# Tuning an antibody against a MoaD/ThiS family protein

The target is a MoaD/ThiS family protein from Saprospiraceae: MITIFIPTPLRRFTSDKSSVIVAARNVTEAIRQLITSHPSLSPYIYDESELIRKHVRIYLGEEDIREKQGTDTLLKDGDELSIIPAIAGGSGLVN

The binder starts as this antibody Fv: VH: QVHLEESGGGLVKPGGSLRLSCVASGFTFSKSTMSWIRQAPGKGLEWLSYIGKTDSDTSNADSMKGRFTISRDNARSSLYLQVHSLRVEDTAVYYCARLTFNIEDEIAVIDHWGQGTLVTVSS VL: QSALTQPPSASGTPGQRVTISCSGSSSNIDVLGAHWYQQLPGTAPKLLIYSDNKRPSGVPDRFSGSRSGTSASLAISGLRSEDEADYYCAAFDIDLDGTVFGTGTKVTVL

Folding the sequences together gives this model.
């Protein structure tokens, strides 16, 4: 089971929940499960080609998945994803 | 204390090129997202570009389309904007800016600006 | 590049309350909210309000902000002559993958 942390500005689309738990083997699956459960979130995460928008950054723990295998990054039980829906170069996410 | 200082502006003829620089101090430059914003005389603010920790992590306004390139040198705590094929409408004050990430709101926002460097494009 | 719509000017006498509107869209203000910048004559902009209604340290509480849907508002209560400046709203736009600024409002203290 994977925990997806929802940023404050988008919580109105997840019934005010700060996190959503999904079953997924990789990041692509995790985001699809999130959107299946909360379809109103889709325009803010996906572009019209159903690719994750460039301004949406996804972290596995403290690592940006672009430094791993992108959305193909494998997930294991207990992993935590964070969605950051703006330009986030890492200026505020370090310890 | 955060300080951003732009340089490299000046008078240039249409079709010319300039390299704008911004030297940063008072924060960990290499971990900060940076931006260029411009303001034509008597006009409003126009965002040009964001750059993350590396030169490959950029987002650029349509107005930059192949004419402007943002880059950074973390060893020198410096941000750059290479401007080519300048036109009269590119006449503006060019600002270097820093984004900060607000952990509580989980949103990045421009929180510090330099004083700007003036680019005048005139024949 | 799109701009957020602001009235070009607003005015008041000392002590009055002045409000400035900012109209955006579902791709910007409605997503991540709005920020406000003050630009005093001859100076660089300064962050005044972020995340709709939050003030950075050093900004007096007579400056306040709000947002409803795709629109934002800045209020200046107890207007003072030093508040005479240009004011810009700003928001991240998810379709442009960048920030859009408002058209700017010149506040004049009469």
């Amino acid at each position: 089971m994977i925990t997806i942390f929802i940023p404050t500005p988008l919580r109105r689309f997840t019934s005010d929940k700060s996190s959503v738990i999904v079953a997924a083997r990789n990041v692509t699956e995790a985001i699809r499960q999130l959107i299946t459960s909360h379809p109103s979130l889709s325009p803010y995460i996906y572009d019209e080609s159903e690719l994750i928008r460039k301004h949406v950054r996804i972290y596995l723990g403290e690592e940006d998945i672009r430094e791993k295998q992108g959305t193909d990054t494998l997930l294991k039980d207990g992993d935590e994803l964070s969605i950051i829906p703006a330009i986030a170069g890492g200026s505020g996410l370090v310890n | 204390q955060v300080h951003l200082e732009e340089s490299g502006g000046g008078l240039v003829k249409p079709g010319g090129s300039l390299r704008l620089s911004c030297v940063a101090s008072g924060f960990t430059f290499s971990k900060s997202t940076m931006s260029w914003i411009r303001q034509a005389p008597g006009k409003g603010l126009e965002w040009l570009s964001y750059i993350g920790k590396t030169d490959s992590d950029t987002s650029n306004a349509d107005s930059m389309k192949g004419r402007f390139t943002i880059s950074r040198d973390n060893a020198r705590s410096s941000l750059y904007l290479q401007v080519h094929s300048l036109r009269v409408e590119d006449t503006a004050v060019y600002y270097c800016a820093r984004l900060t990430f607000n952990i509580e709101d989980e949103i990045a926002v421009i929180d510090h600006w330099g004083q700007g460097t003036l680019v005048t494009v005139s024949s | 590049q799109s701009a957020l719509t602001q009235p070009p000017s607003a005015s008041g006498t000392p002590g009055q309350r002045v409000t400035i509107s900012c109209s955006g869209s579902s791709s910007n203000i409605d997503v991540l909210g709005a920020h406000w910048y003050q630009q005093l004559p001859g100076t660089a902009p300064k962050l005044l309000i972020y995340s709709d209604n939050k003030r950075p340290s050093g900004v007096p509480d007579r400056f306040s902000g709000s947002r409803s849907g795709t629109s934002a508002s800045l209020a200046i209560s107890g207007l003072r002559s030093e508040d005479e400046a240009d004011y810009y709203c700003a928001a991240f736009d998810i379709d442009l993958d960048g920030t859009v600024f408002g058209t700017g409002t010149k506040v004049t203290v009469l």

The site combines a helical patch around target Pro9, Arg12 and Tyr44, a basic stretch from Arg53 to Arg57, and a glycine-rich tail from Pro85 onward. Numbering runs sequentially along each chain, rather than by an antibody scheme.

All structures and outcomes here are computed, not measured. Each round starts from the best design so far and is compared with it, and only improvements are kept.

## Heavy-chain T33V, light-chain D30T

Heavy-chain Thr33 rests on target Ile87, while light-chain Asp30 forms a salt bridge with target Arg12. Can valine and threonine stand in?

Predicted affinity falls sharply, and no reliable binding geometry emerges. Losing the charge opposite Arg12 is a plausible cause, though threonine's hydroxyl may matter too.

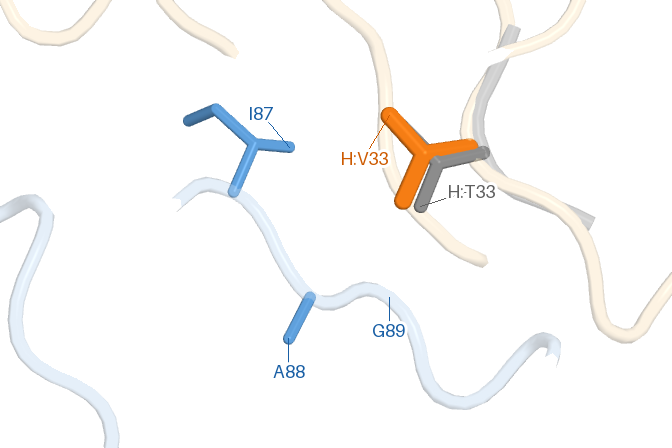
Heavy-chain T33V, overlaid on the earlier pose near target Ile87 and Ala88, with the old side chain gray, the new one orange and target residues blue. The close-ups each come from a single predicted structure, whose polar contacts are dashed; the description keeps to bonds found in a majority of the models.

## Heavy-chain Y50F, light-chain F92V

Both aromatics touch target Ile87, and light-chain Phe92 also meets target His55. What does trimming them do?

The pair is predicted to be deleterious. Both replacements still reach Ile87, but valine loses His55, suggesting that the ring usefully spans the two.

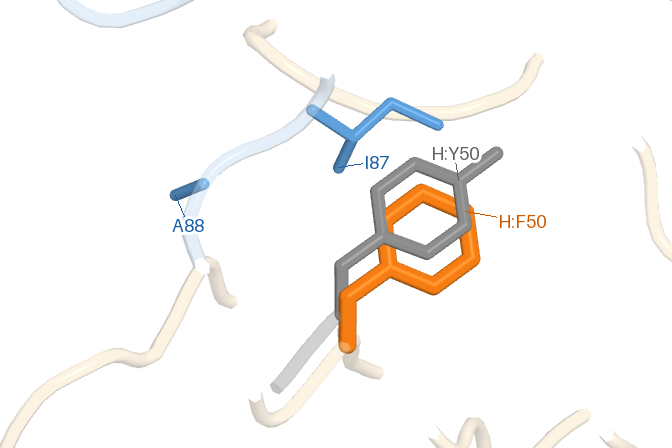
Heavy-chain Y50F beside target Ile87 and Ala88.

## Heavy-chain D105T, light-chain D97S

Heavy-chain Asp105 grazes target Thr8 and Pro9, and light-chain Asp97 lies against target Lys54 and His55. Does the interface need these charges?

Removing them is expected to enhance affinity greatly, and both mutations are kept. Light-chain Ser97 gains a hydrogen bond to His55, while heavy-chain Thr105 remains peripheral. Neither aspartate made a salt bridge, so neutral replacements may be cheaper to shield from water.

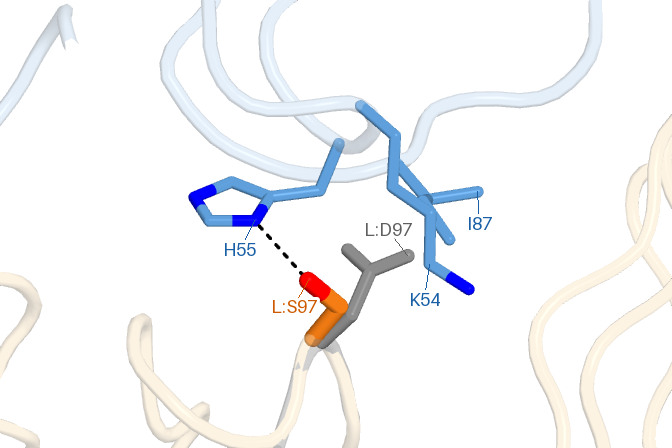
Light-chain D97S beside target Lys54 and His55.

## Heavy-chain K53V/F101L, light-chain I94V

Heavy-chain Lys53 skims target Glu67, and heavy-chain Phe101 contacts target Ile84, Ala88 and Leu93. Light-chain Ile94 meets target Tyr44, Arg53 and His55. How do smaller side chains fare?

The combination is predicted to be neutral and is set aside. Heavy-chain Leu101 retains only Ile84, while light-chain Val94 holds Tyr44, His55 and a backbone hydrogen bond to Arg53. Some bulk seems dispensable.

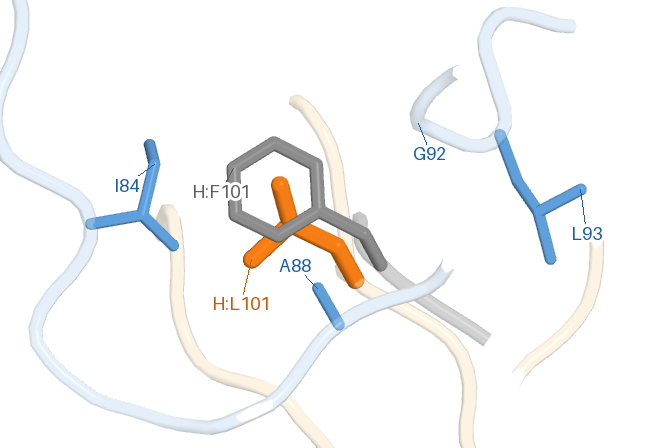
Heavy-chain F101L near target Ile84, Ala88 and Leu93.

## Light-chain L32I/F92P

Light-chain Leu32 sits on target Pro9 and Pro85, and light-chain Phe92 now touches target His55 and Ala86. Will differently shaped hydrophobes fit?

They come out far behind in the prediction. The binder shifts, and both new residues land on target Ile87. Proline lacks the ring's reach and constrains the backbone, which may contribute.

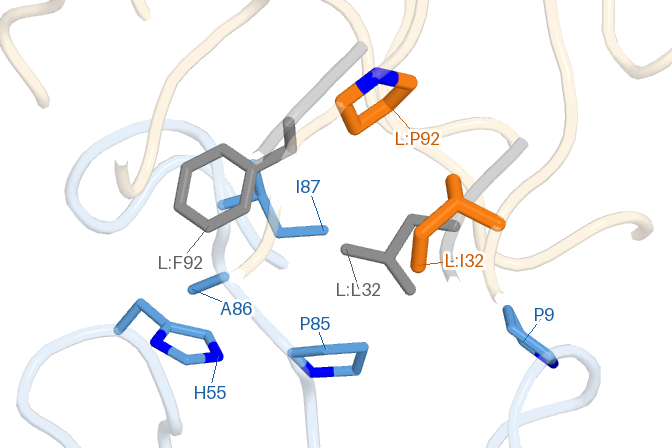
Light-chain L32I/F92P near target Pro9, His55, Pro85 and Ile87.

## Heavy-chain L99I, light-chain V31A/F92V

Heavy-chain Leu99 contacts target Ile87, light-chain Val31 covers target Tyr44, and light-chain Phe92 spans target His55 and Ala86. Can these contacts be reshaped together?

The result is computed to be strongly unfavorable, with no dependable model of the complex. Shrinking both light-chain residues probably removes too much nonpolar packing.

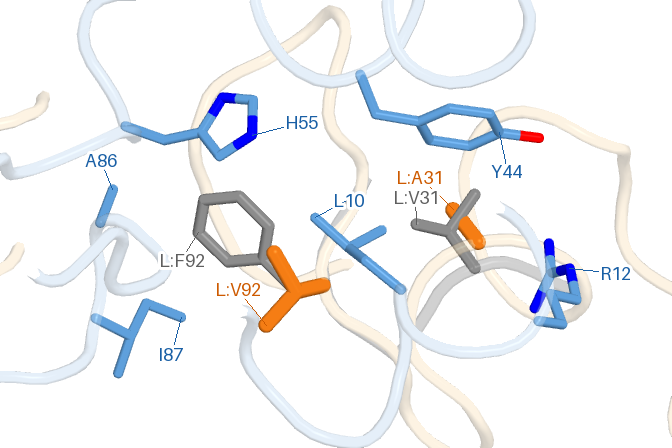
Light-chain V31A/F92V with target Tyr44, His55 and Ala86.

## Heavy-chain S32I/Y50D/F101A, light-chain S97G

Heavy-chain Ser32 brushes target Gly89, while heavy-chain Tyr50 and Phe101 pack around target Ile87 and Leu93, respectively. Light-chain Ser97 bonds to target His55. What follows from replacing them all?

Predicted affinity drops steeply. Every new residue makes only glancing contact. Losing aromatic packing and the serine's hydrogen bond together probably explains the decline.

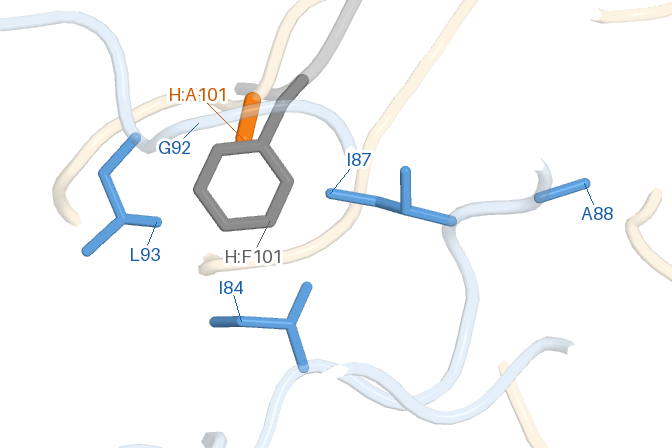
Heavy-chain F101A near target Ile84, Ala88 and Leu93.

## Heavy-chain T28R/E106I, light-chain D95W

Heavy-chain Thr28 has no stable contact. Heavy-chain Glu106 bonds to target Thr8 and Arg11, and light-chain Asp95 pairs with target Arg53. Can hydrophobic packing replace salt bridges?

The trade is expected to reduce affinity substantially. Heavy-chain Ile106 finds target Ile84, light-chain Trp95 meets target Pro43 and Arg53, and heavy-chain Arg28 stays unengaged. The new packing apparently cannot repay the lost polar bonds.

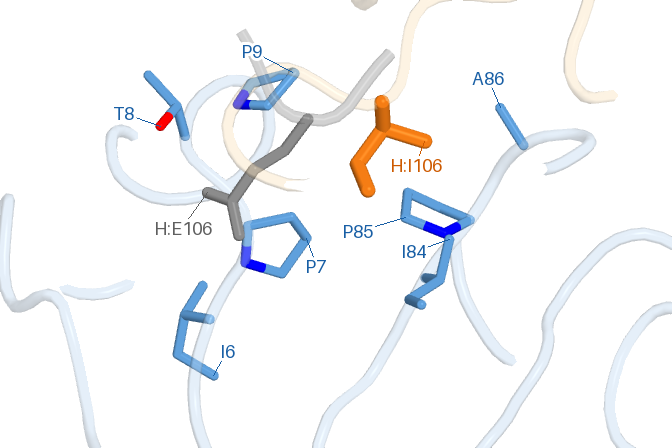
Heavy-chain E106I near target Pro7, Thr8 and Ile84.

## Heavy-chain R98T, light-chain L32I

Heavy-chain Arg98 makes no lasting target contact, while light-chain Leu32 covers target Pro9 and Pro85. How does this pairing behave?

It comes out behind in the prediction. Heavy-chain Thr98 just reaches target Ser91, and light-chain Ile32 loses both prolines. Branching near the backbone may suit this spot poorly.

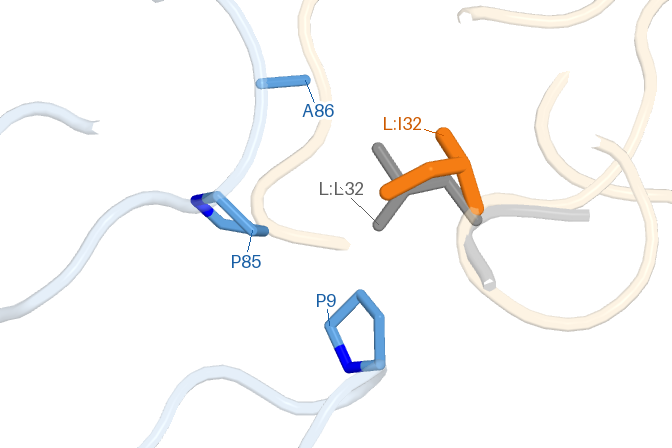
Light-chain L32I near target Pro9 and Pro85.

## Heavy-chain R98K, light-chain L32F/F92N

Heavy-chain Arg98 is still unengaged. What happens if it becomes lysine while the light chain gains a ring opposite target Pro9 and Pro85 and loses the one against His55 and Ala86?

Predicted affinity falls. The binder repositions, with light-chain Phe32 keeping both prolines but light-chain Asn92 only skimming target Ile87. The missing ring at 92 is the likelier culprit.

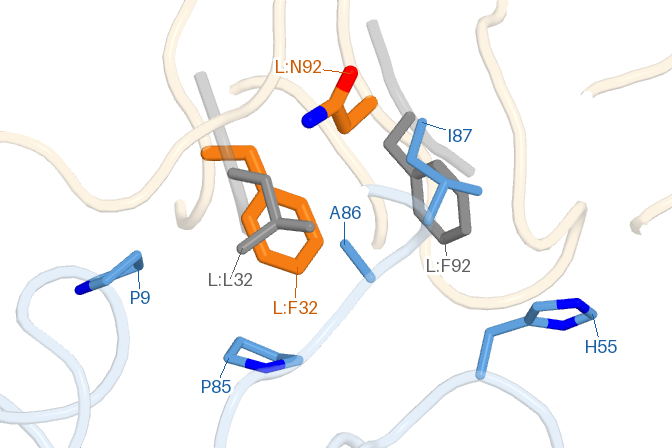
Light-chain L32F/F92N near target Pro9, His55, Pro85 and Ile87.

## Heavy-chain F101L/N102D, light-chain I94V

Heavy-chain Phe101 packs on the target's tail, heavy-chain Asn102 grazes target Leu93, and light-chain Ile94 lies by target Tyr44, Arg53 and His55. Do round 4's trims behave differently with N102D in place of K53V?

This set is predicted to be beneficial and is carried forward. Heavy-chain Leu101 keeps target Ile84 and Ala88 and adds a backbone hydrogen bond with Leu93, although heavy-chain Glu106 loses its bonds to target Thr8 and Arg11. Heavy-chain Asp102 has no persistent contact, so any benefit from it is probably indirect.

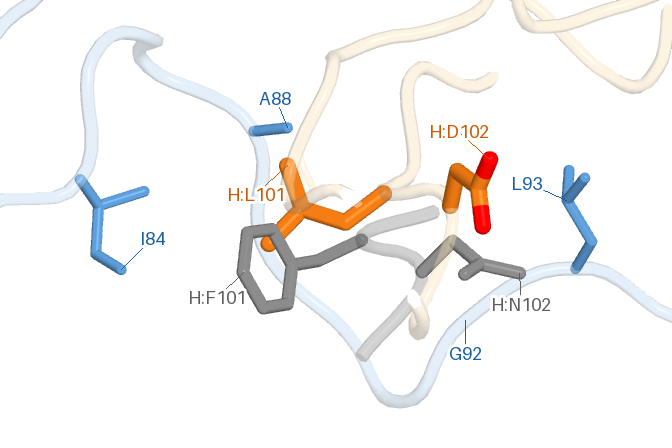
Heavy-chain F101L/N102D near target Ile84, Ala88 and Leu93.

## Heavy-chain S32Y/I103K

Heavy-chain Ser32 brushes target Gly90, and heavy-chain Ile103 rests on target Gly92. Is there room for longer side chains?

The pair is computed to be highly unfavorable. Heavy-chain Tyr32 covers both glycines, and heavy-chain Lys103 moves onto target Leu93. The contacts offer no clear explanation, though a charge against leucine may be costly.

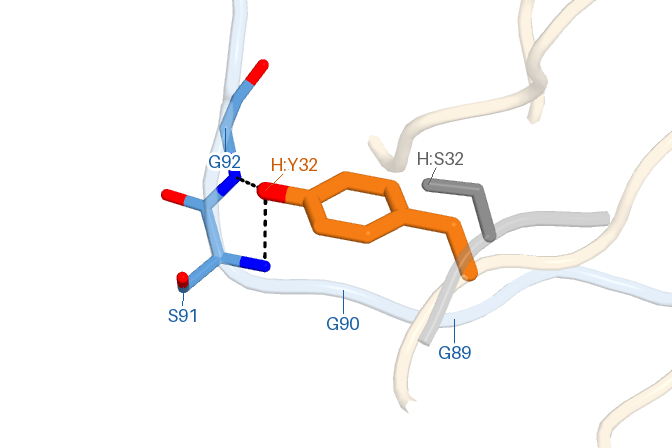
Heavy-chain S32Y beside target Gly90 and Gly92.

## Heavy-chain T33G/K53R/I103K/E106G

In the heavy chain, Thr33 bonds to the tail's backbone, Lys53 now pairs with target Glu67, Ile103 touches target Gly92, and Glu106 meets target Ile84. What do glycines and basic residues offer?

Predicted affinity falls a long way. Heavy-chain Gly106 gains a backbone bond with target Ala86, but the threonine's bonds and the Glu67 salt bridge vanish, likely outweighing it. Heavy-chain Lys103 again lies against target Leu93.

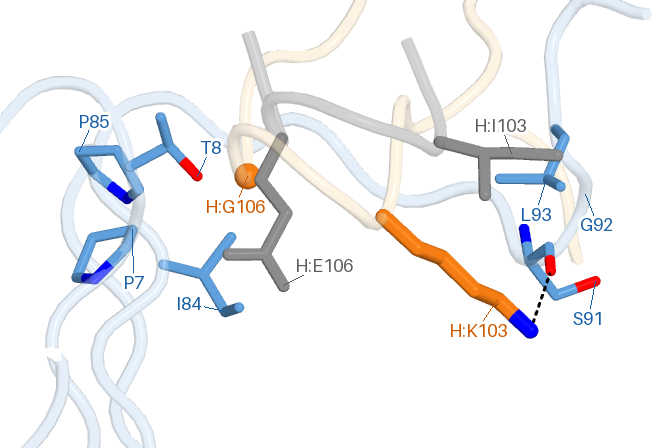
Heavy-chain E106G/I103K near target Ile84, Gly92 and Leu93.

## Heavy-chain L99F/I103V, light-chain D95N/S97T

Heavy-chain Leu99 and Ile103 touch target Ala88 and Gly92, respectively. Light-chain Asp95 pairs with target Arg53, and light-chain Ser97 bonds to target His55. Are conservative swaps tolerated?

Together they are predicted to be severely deleterious. Heavy-chain Val103 gains tail contacts, but heavy-chain Phe99 loses Ala88. The Arg53 salt bridge becomes a neutral hydrogen bond, and the His55 bond disappears. Those losses seem to dominate.

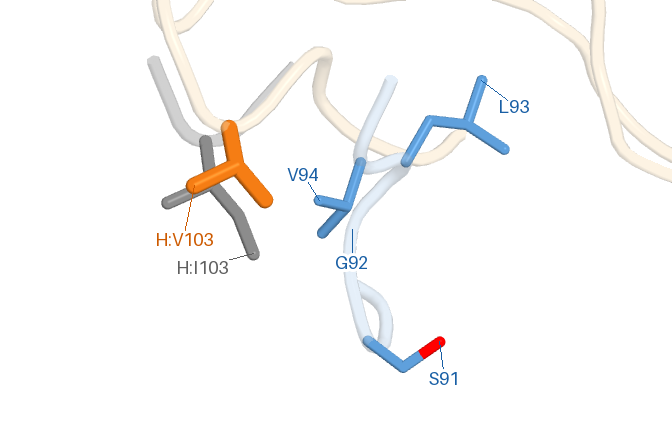
Heavy-chain I103V beside target Gly92, Leu93 and Val94.

## Heavy-chain S32Y/K53V/T100A, light-chain L32F

In the heavy chain, Ser32 skims target Gly90, Lys53 pairs with target Glu67, and Thr100 bonds to the backbone of target Gly92. Light-chain Leu32 covers target Pro9 and Pro85. How do two added rings and two smaller residues combine?

They come out ahead in the prediction, and all are kept. Heavy-chain Tyr32 lies on Gly92, heavy-chain Ala100 meets target Leu93 and Val94, and light-chain Phe32 contacts target Tyr44 and Ala86. New backbone bonds to target Ser91 and Gly92 suggest a better-seated tail, despite the lost salt bridge. Both rings appeared earlier in losing combinations, so context evidently matters.

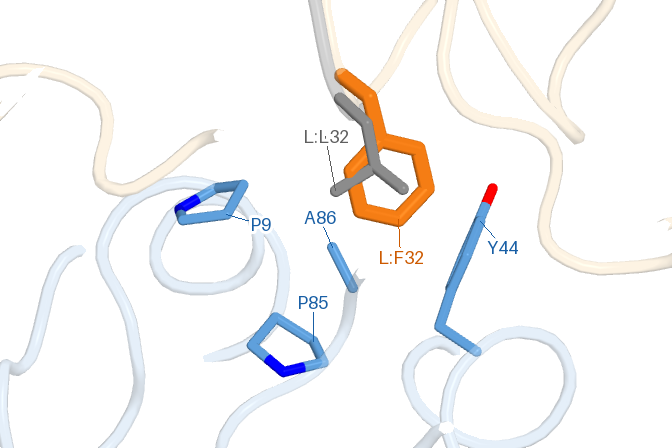
Light-chain L32F among target Pro9, Tyr44, Pro85 and Ala86.

## Heavy-chain A100E, light-chain F92Y

Heavy-chain Ala100 nestles against target Leu93 and Val94, and light-chain Phe92 contacts target His55, Ala86 and Ile87. Do these spots accept polar groups?

The mutations are expected to reduce affinity markedly. Heavy-chain Glu100 bonds to the backbone of target Gly92, but heavy-chain Leu101 loses its own bond there, and light-chain Tyr92 only grazes Ala86. Both spots may prefer nonpolar side chains.

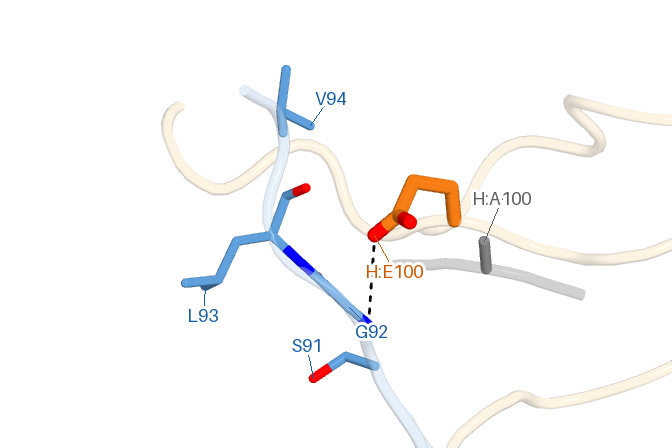
Heavy-chain A100E beside target Gly92, Leu93 and Val94.

## Heavy-chain D57E/L101N, light-chain V94M

Heavy-chain Asp57 pairs with target Arg57 and Arg66, and heavy-chain Leu101 packs against target Leu93. Light-chain Val94 touches target Tyr44, Arg53 and His55. Can longer or more polar residues do these jobs?

The variant finishes far behind in the prediction. The salt bridges survive, but the binder shifts, heavy-chain Asn101 loses Leu93, and light-chain Met94 packs only on Tyr44. Poorer nonpolar fit is the likely reason.

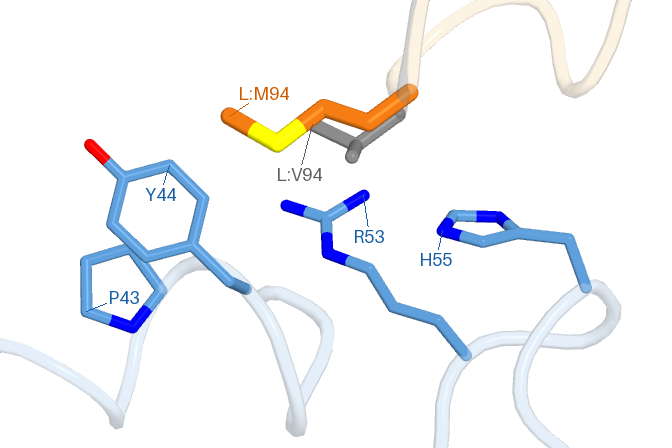
Light-chain V94M near target Tyr44, Arg53 and His55.

## Heavy-chain T33G/D55S/T105D, light-chain F32Y

In the heavy chain, Thr33 bonds to the backbone of target Ala88, Asp55 is unengaged, and Thr105 skims target Thr8 and Pro9. Light-chain Phe32 meets target Tyr44 and Ala86. What does this redistribution of polar groups do?

It is computed to be unfavorable. Heavy-chain Gly33 loses contact, heavy-chain Asp105 stays peripheral, and light-chain Tyr32 moves to target Pro9 and Pro85. The missing threonine bond may contribute.

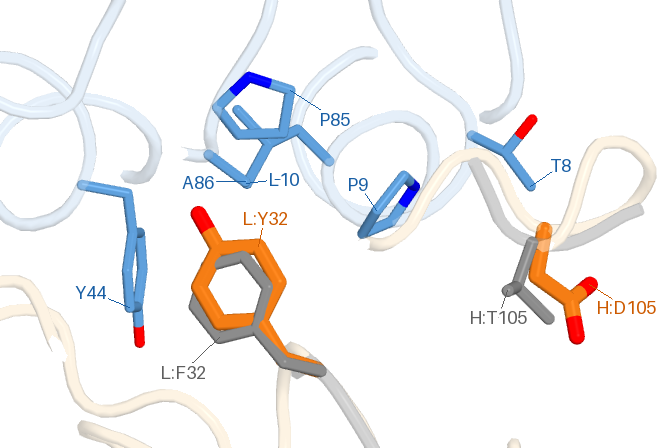
Light-chain F32Y and heavy-chain T105D near target Thr8, Pro9, Tyr44 and Pro85.

## The best design and what this target wants

Round 15 gives the best design overall: VH: QVHLEESGGGLVKPGGSLRLSCVASGFTFSKYTMSWIRQAPGKGLEWLSYIGVTDSDTSNADSMKGRFTISRDNARSSLYLQVHSLRVEDTAVYYCARLALDIETEIAVIDHWGQGTLVTVSS VL: QSALTQPPSASGTPGQRVTISCSGSSSNIDVFGAHWYQQLPGTAPKLLIYSDNKRPSGVPDRFSGSRSGTSASLAISGLRSEDEADYYCAAFDVDLSGTVFGTGTKVTVL

It carries heavy-chain S32Y/K53V/T100A/F101L/N102D/D105T and light-chain L32F/I94V/D97S. Its interface is modelled with confidence, and its predicted affinity is far above that of the starting antibody.

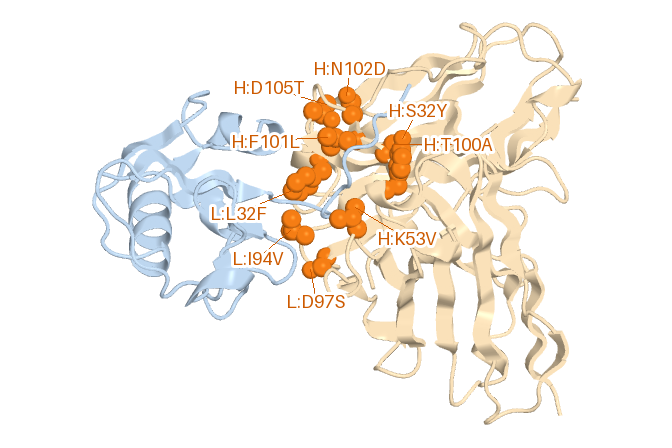
The final complex, with the target pale blue, the binder pale orange and side chains that differ from the start as orange spheres.

Because mutations came in groups, individual preferences are inferences. Along the target's tail, the predictions favor backbone hydrogen bonding supported by heavy-chain Thr33, compact nonpolar heavy-chain Leu99, Ala100 and Leu101, and flanking rings at heavy-chain 32 and 50.

Around target Tyr44, His55 and Ala86, they favor light-chain phenylalanines at 32 and 92, valines at 31 and 94, and a serine at 97 to bond with His55. Every variant replacing light-chain Phe92 is predicted to bind more weakly.

They also favor acids with clear partners: light-chain Asp30 for target Arg12, light-chain Asp95 for target Arg53, heavy-chain Asp57 for target Arg57 and Arg66, and heavy-chain Glu106 for target Thr8. They argue against stripping those acids, removing the hydroxyl at heavy-chain 33, or placing charges against the tail at heavy-chain 100 and 103.